User: The target is large ribosomal subunit protein uL16, or possibly one domain of it, and the binder is a 63-residue minibinder.

Target: MLMPKRVKYRKQQRGHNRGMAHRGNTVAFGEYGLMAIEATWMTSRQIEAARRAISHHVKRGGKIWIRIFPDKPVTAKPAETRMGSGKGAVDHYVAVIKPGRILFELAGVRPEIAHEALERAAQKLPIKCKIVAREDLEGAA

Starting binder: EETEAEKMIRYLFFMIPEENPNSPIYQRVEAEYERLKAAGMDPEDIYTALQRLKDRLRDEEQQ

Co-folded model of the target and the binder:
């Protein structure tokens, strides 16, 4: 028998989308990253659209990291509109994004290609973003 | 303890039904994942291969 995964949620006393990102705010894996400048609840579809934009631009030439994951479910309807067994069904998922959060990283392509790919990804997103380079690459230059 | 590559693989499978719940892509990508794991491939390389497979299969669905 497979052991079930612990699914105990951490107690959350504050669910507001405030402040700056404390984690994932620097480029850690790639050479360039796309950083959020604004806060949002970014949908799973927005994340995938942005990923596809990067992938299509770099084709097989680069390596892509996704640094954000849409763990937060959003329901479609209030429960009072359901009959019988239904509670509010999950409509979609979002990632809670704070300013400064790295969204995607990219490596293995020329700088001009990386910049264009990340710009195309930003066009799929509901917030303004900024392209940043990994700090050690900036220092090496 | 979940590596970034393992997390990306998990969300790859999460995204497949989000885009098209009726697509057979999930089973095909899952079969490839099991094959690559059995071959001992590194998780970062597995993710890259699976993402490319998913994208090819989605392009085929749209034709």
């Amino acid at each position: 028998m497979l052991m079930p995964k612990r699914v105990k949620y951490r107690k959350q006393q504050r669910g507001h989308n405030r402040g700056m990102a404390h984690r994932g705010n620097t480029v850690a894996f790639g050479e360039y990253g796309l950083m959020a400048i604004e806060a949002t609840w970014m949908t799973s579809r927005q994340i995938e659209a942005a990923r596809r934009a990067i992938s299509h631009h770099v084709k097989r030439g680069g390596k892509i990291w996704i640094r954000i994951f849409p763990d937060k479910p959003v329901t479609a309807k209030p429960a009072e509109t359901r009959m019988g067994s239904g509670k509010g069904a999950v409509d979609h998922y979002v990632a809670v994004i704070k300013p400064g959060r790295i969204l995607f990283e990219l490596a293995g392509v020329r700088p001009e290609i990386a910049h264009e790919a990340l710009e195309r990804a930003a066009q799929k997103l509901p917030i303004k973003c900024k392209i940043v380079a990994r700090e050690d690459l900036e220092g090496a230059a | 303890e979940e590596t970034e590559a393992e997390k990306m693989i998990r969300y790859l499978f999460f995204m497949i039904p989000e885009e098209n719940p009726n697509s057979p892509i999930y089973q095909r990508v899952e079969a490839e994942y099991e094959r690559l794991k059995a071959a001992g491939m590194d998780p970062e390389d597995i993710y890259t291969a699976l993402q490319r497979l998913k994208d090819r299969l989605r392009d085929e669905e749209q034709q």

Where does the binder sit?

Model: Binder helix 1 lies across a largely nonpolar target patch including W65, I66, F69, P70 and Y93. Helix 3 faces the target's charged E48, R51, R52 and K63. All structures and outcomes here are computed from models of the interface, not measured.

User: What happens with the binder swaps E19→L and E30→K?

Model: E19, in helix 1, forms a salt bridge with target R52 but sits near the target's negative E48. E30, in helix 2, has no steady target contact. The mutant ranks better, and both swaps carry forward. L19 rests against target R45 and E48, binder R58 now pairs with E48, and K30 stays free. Relieving repulsion may help, though neither swap is tested alone.

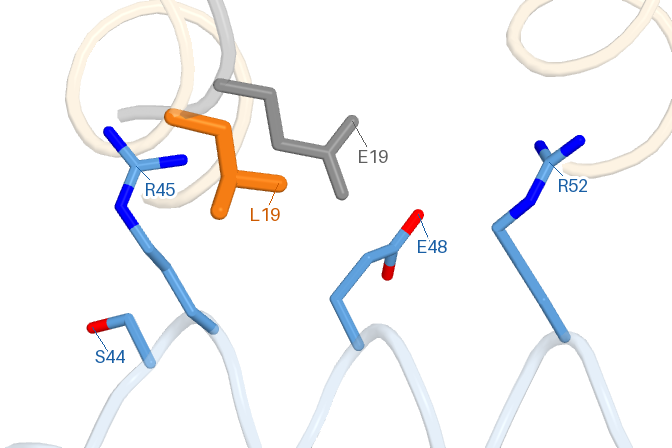
E19→L with target S44, R45, E48 and R52, showing the old side chain gray, the new orange and the target's blue. These views use one predicted model apiece and draw its polar contacts as dashes; some don't hold up in repeat predictions, and the text doesn't count them.

User: From there, what about L19→R with E44→A?

Model: L19 touches target R45 and E48, while E44, in helix 3, pairs with target K63. Predicted binding is greatly reduced. R19 only grazes target Y93, and A44 has no partner. Lost packing and the lost salt bridge could both contribute.

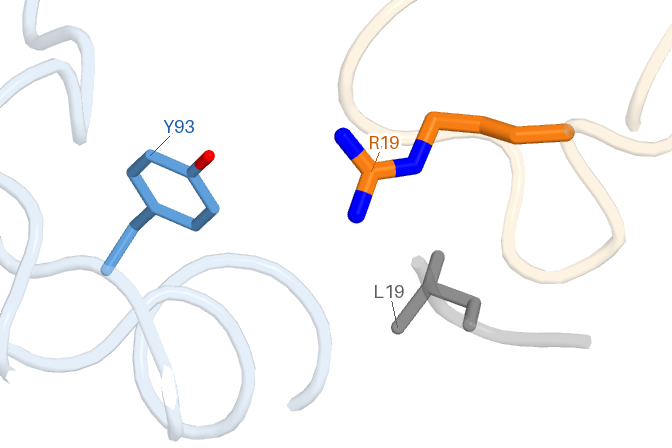
L19→R with target Y93, the old binder overlaid on the new pose.

User: And Y11→M?

Model: In the best design so far, Y11 on helix 1 leans on target F69. The swap is predicted to be advantageous and is kept. M11 reaches target I66, I68, F69 and P70, suggesting that a flexible nonpolar chain fits this patch better than a rigid ring. Binder M15 also gains target I47, E18 hydrogen-bonds to the target's Y93 backbone, and binder R52 meets target R60.

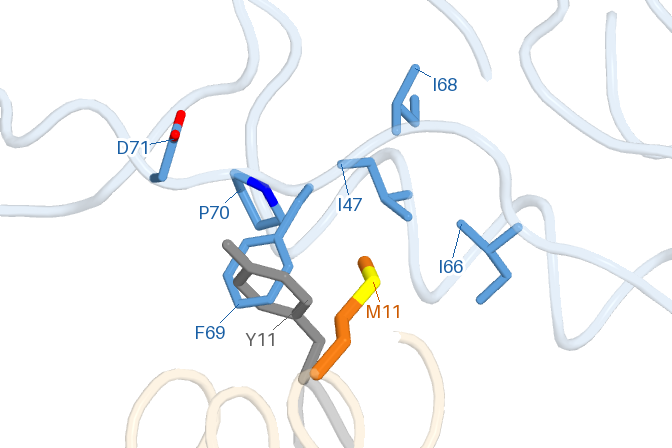
Y11→M with target I47, I66, I68, F69, P70 and D71.

User: How do K7→R and F14→K fare?

Model: Both lie in helix 1, where K7 touches target F69 and F14 touches target P70 and Y93. This mutant is expected to be a stronger binder and becomes the best design so far. K14 lies along target F69 and Y93 and hydrogen-bonds to the P70 backbone, while R7 sits near the target's similarly charged R101. Lysine's carbon stem and polar tip may suit this spot, but the swaps' effects cannot be separated.

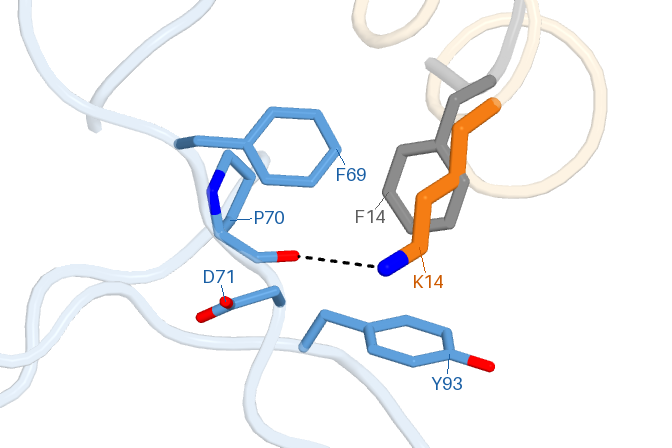
F14→K with target F69, P70, D71 and Y93.

User: What about L19→F with D55→F?

Model: L19 now nestles against target S44, R45 and E48. D55, in helix 3, bridges target R51 and R52, close to E48. The mutant ranks far worse, and its position on the target cannot be predicted reliably. A ring may crowd position 19, and phenylalanine cannot replace D55's salt bridges.

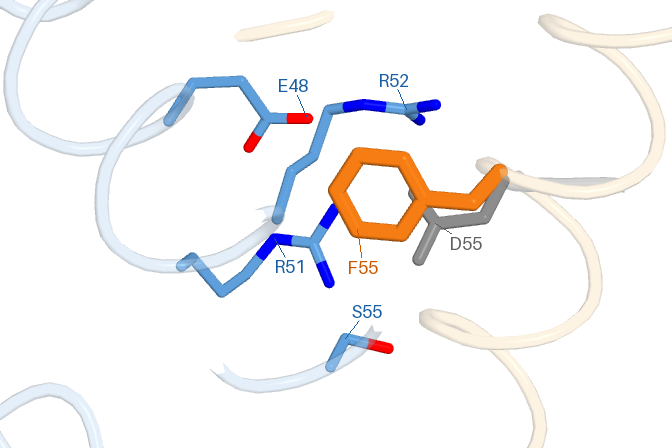
D55→F overlaid on the earlier pose, with target E48, R51, R52 and S55.

User: And K14→E with Q51→M?

Model: K14 contacts target F69, Y93 and the P70 backbone, and Q51, in helix 3, rests on target R51. The pair is predicted to be very damaging, leaving no trustworthy placement. Glutamate cannot donate lysine's hydrogen bond, which may matter, though M51 could share the blame.

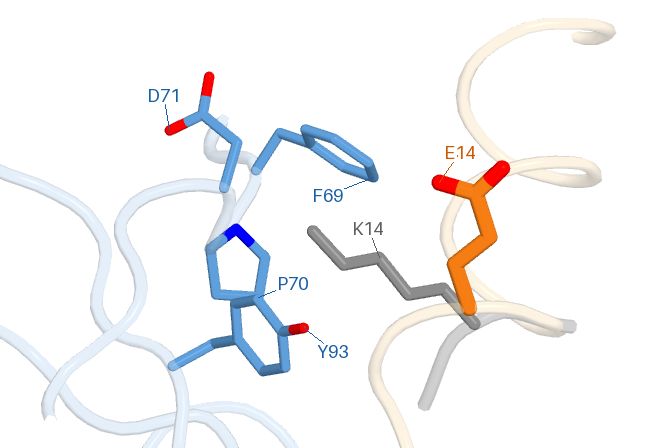
K14→E overlaid on the earlier pose, with target F69, P70, D71 and Y93.

User: What do D45→N and K54→I do?

Model: These helix 3 residues form salt bridges, D45 with target K63 and K54 with target E48, near R51. Predicted binding is sharply reduced. N45 has no steady partner, I54 just brushes target R51, and binder E4 loses its bridge to target R67. Removing the charge pairs probably loosens the wider interface.

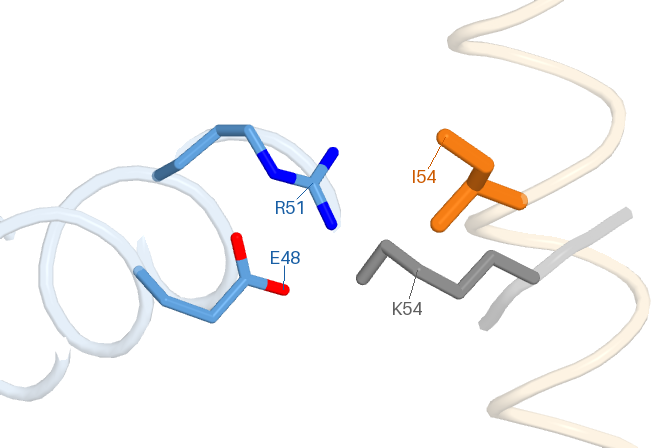
K54→I with target E48 and R51.

User: How about M11→Q with D55→Q?

Model: M11 sits against target I66, F69 and P70, and D55 pairs with target R51 and R52. A much weaker binder is expected, with no dependable model of its contacts. Glutamine plausibly suits neither site, being too polar for the first and lacking the charge for the second.

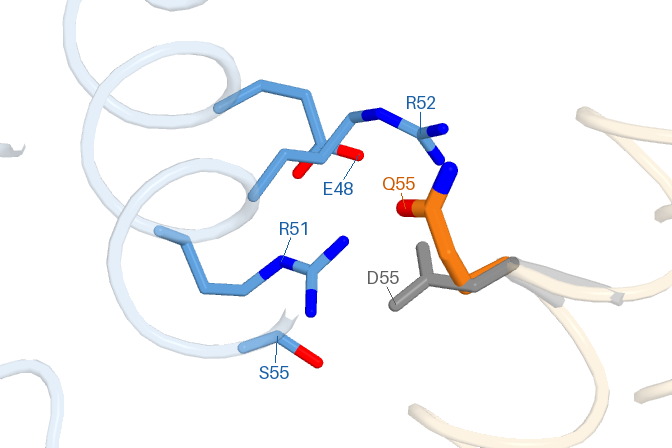
D55→Q overlaid on the earlier pose, with target E48, R51, R52 and S55.

User: And the binder's R52→A with R58→Q?

Model: Both are in helix 3. Binder R52 hydrogen-bonds to the target's R60 backbone, while R58 pairs with target E48 and lies against target R52 despite their like charges. Predicted binding is essentially unchanged, and the swaps are not kept. A52 loses contact, but Q58 hydrogen-bonds to target R52, perhaps offsetting the losses.

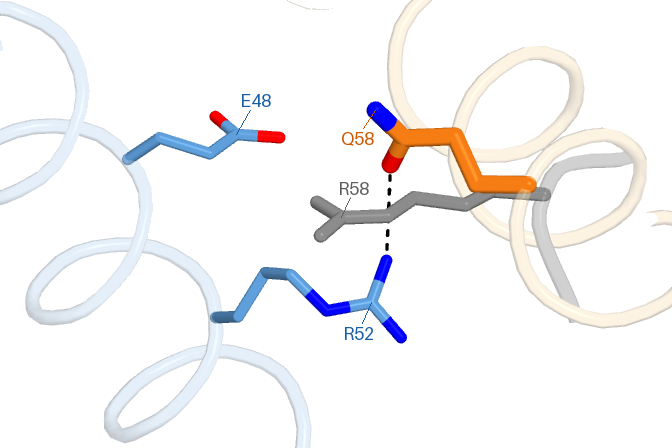
R58→Q with target E48 and R52.

User: What does Y26→G do?

Model: Y26, in helix 2, has no lasting contact with the target. The mutant ranks far worse and cannot be placed with confidence. Interface contacts don't explain this. Glycine may destabilize the helix or remove support within the binder's fold.

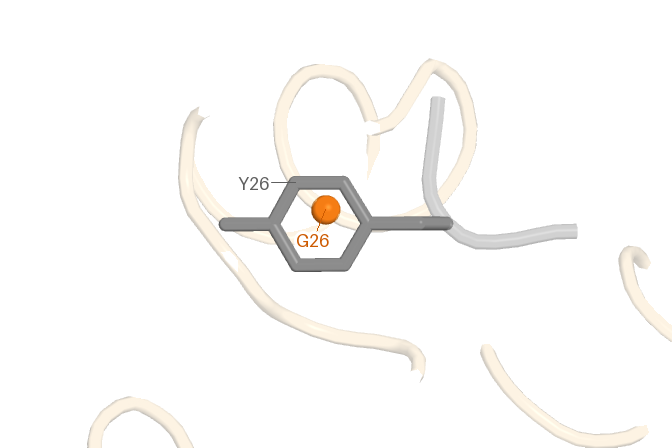
Y26→G, with no target residue near enough to draw.

User: What about E18→K?

Model: E18, in helix 1, hydrogen-bonds to target S44 and the backbone of Y93, and also rests against that tyrosine. The swap is predicted to be severely damaging, and the bound arrangement becomes uncertain. Lysine's side chain cannot accept hydrogen bonds as glutamate's does, so an anchor is probably lost.

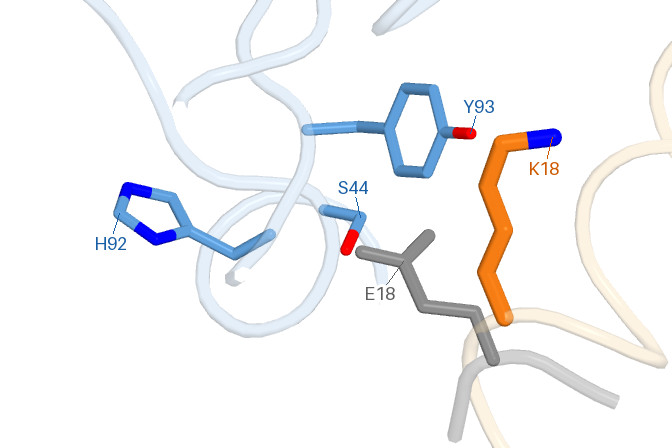
E18→K with target S44, H92 and Y93.

User: And E1→H?

Model: E1 sits in the loop at the binder's start, without a steady target partner. The mutant ranks worse. H1 has no partner either, so the contacts offer no explanation.

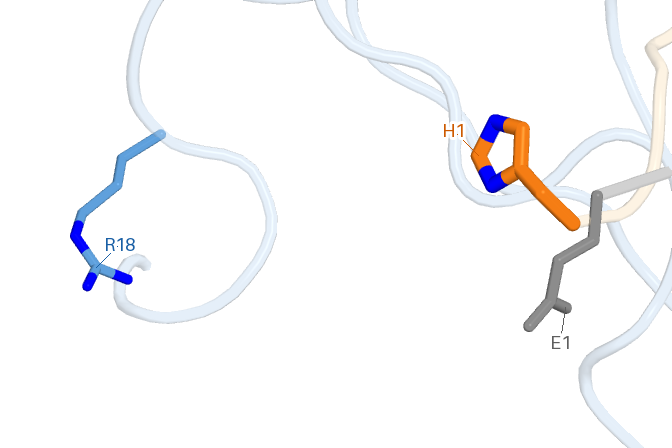
E1→H with target R18.

User: How does D59→Q fare?

Model: D59, in helix 3, forms a salt bridge with target R52. This mutant is expected to be a far weaker binder. Q59 makes no lasting contact, and binder K14 loses its hydrogen bond to target P70. The negative charge likely helps hold the whole binder in position.

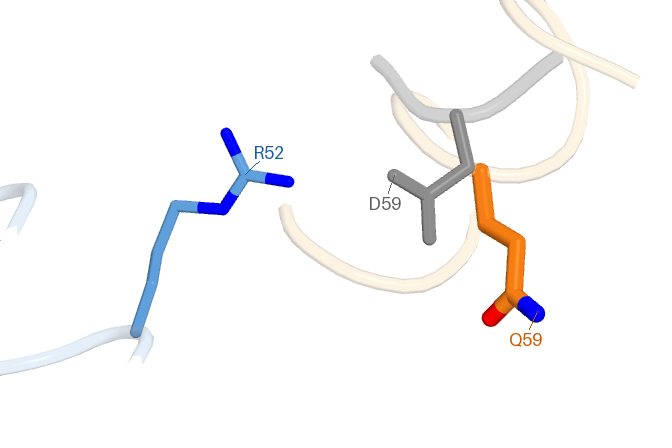
D59→Q with target R52.

User: What about E1→K with Y47→I?

Model: E1 has no regular partner, and Y47, in helix 3, lightly brushes target R51, I64 and I66. Predicted binding is greatly reduced. Neither new residue engages the target, and binder R10, M11 and K14 lose contact with target F69, I66 and Y93, respectively. Tyrosine's bulk may support the interface, but E1→H also ranks worse, so either swap could contribute.

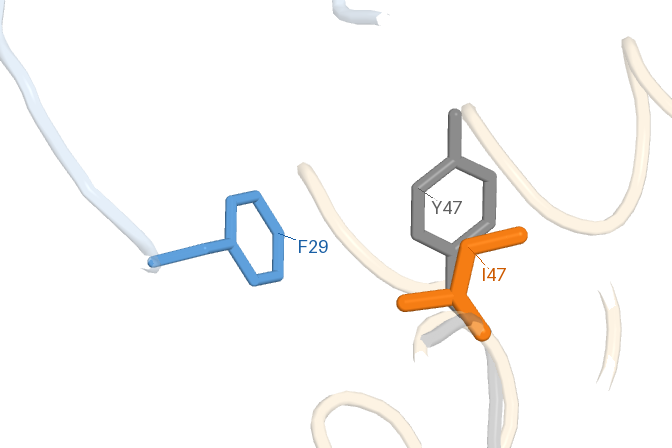
Y47→I with target F29, the old binder overlaid on the new pose.

User: And R10→G with R58→P?

Model: R10, in helix 1, lies against target F69, and R58 contacts target E48 and R52. The mutant ranks worse. Neither replacement keeps those contacts, and since glycine and proline both tend to destabilize helices, the fold may suffer too.

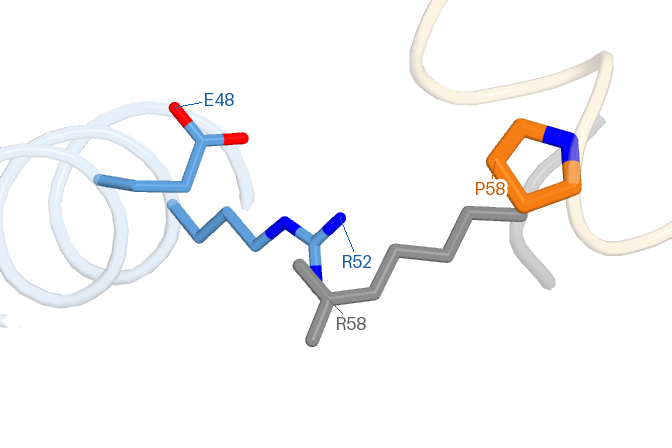
R58→P with target E48 and R52.

User: What does R58→E do?

Model: R58 pairs with target E48 while sitting beside the target's positive R52. The reversal is predicted to be tolerated, ranking about the same, and is not kept. E58 pairs with target R52 while sitting beside E48, apparently trading one attraction and repulsion for another.

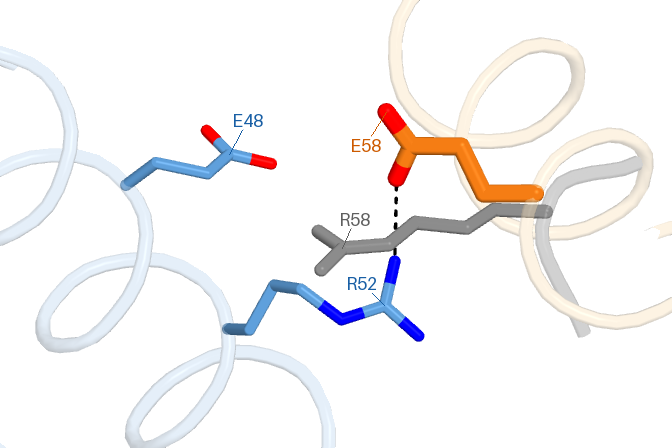
R58→E with target E48 and R52.

User: How about L19→W with R58→Y?

Model: L19 fits against target S44, R45 and E48, and R58 meets target E48 and R52. The mutant ranks far worse, with no reliable docked arrangement. Since position 58 accepts some changes, crowding by tryptophan is a reasonable suspect, though tyrosine is not tested alone.

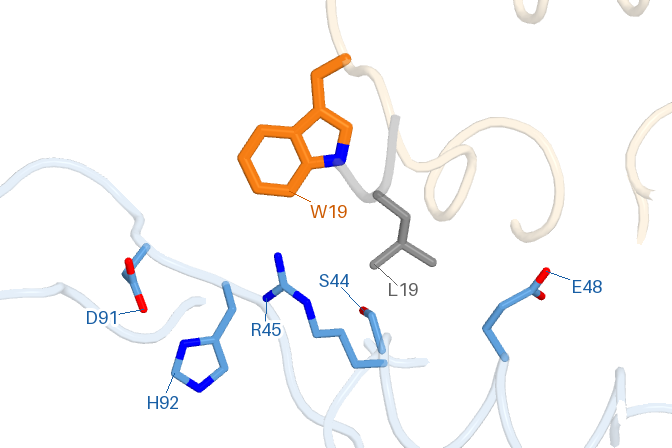
L19→W overlaid on the earlier pose, with target S44, R45, E48, D91 and H92.

User: And E44→T?

Model: E44 forms a salt bridge with target K63. Predicted binding is reduced. T44 touches target W65 instead, which seemingly does not make up for the lost charge pair. That fits the earlier mutant containing E44→A.

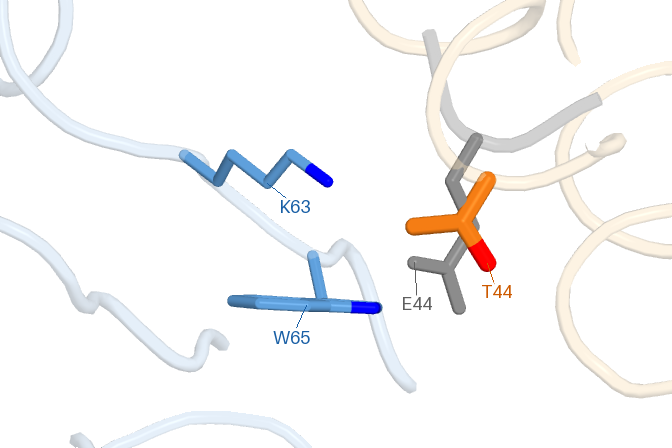
E44→T with target K63 and W65.

User: Which design is best overall?

Model: The one carrying K7→R, Y11→M, F14→K, E19→L and E30→K. It ranks far better than the start, and its interface is predicted with confidence.

Its sequence: EETEAERMIRMLFKMIPELNPNSPIYQRVKAEYERLKAAGMDPEDIYTALQRLKDRLRDEEQQ

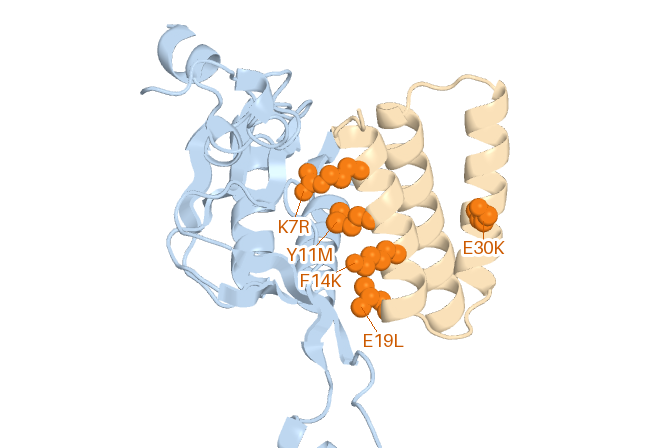
The whole final complex, with the target pale blue, the binder pale orange and side chains that differ from the start as orange spheres.

User: What does this target want from a binder?

Model: On binder helix 1, the predictions favor flexible nonpolar side chains, especially methionine at 11 against target I66, F69 and P70, flanked by binder M8 and M15. They also favor a hydrogen-bond acceptor at 18, where glutamate meets target S44 and Y93. Lysine at 14 and leucine at 19 appear suitable, though each arrives alongside another swap.

On helix 3, they favor complementary charges: acids at 44 and 45 for target K63, acids at 55 and 59 for the target's R51 and R52 patch, and lysine at 54 for target E48. Single swaps support this most directly at 44 and 59. Binder positions 52 and 58 are more forgiving.

The predictions argue against neutralizing those acids, reversing the charge at 18 and, less certainly, putting aromatic rings or arginine at 19. They also disfavor glycine or proline in the helices, even at a position like binder Y26 that has no steady contact with the target.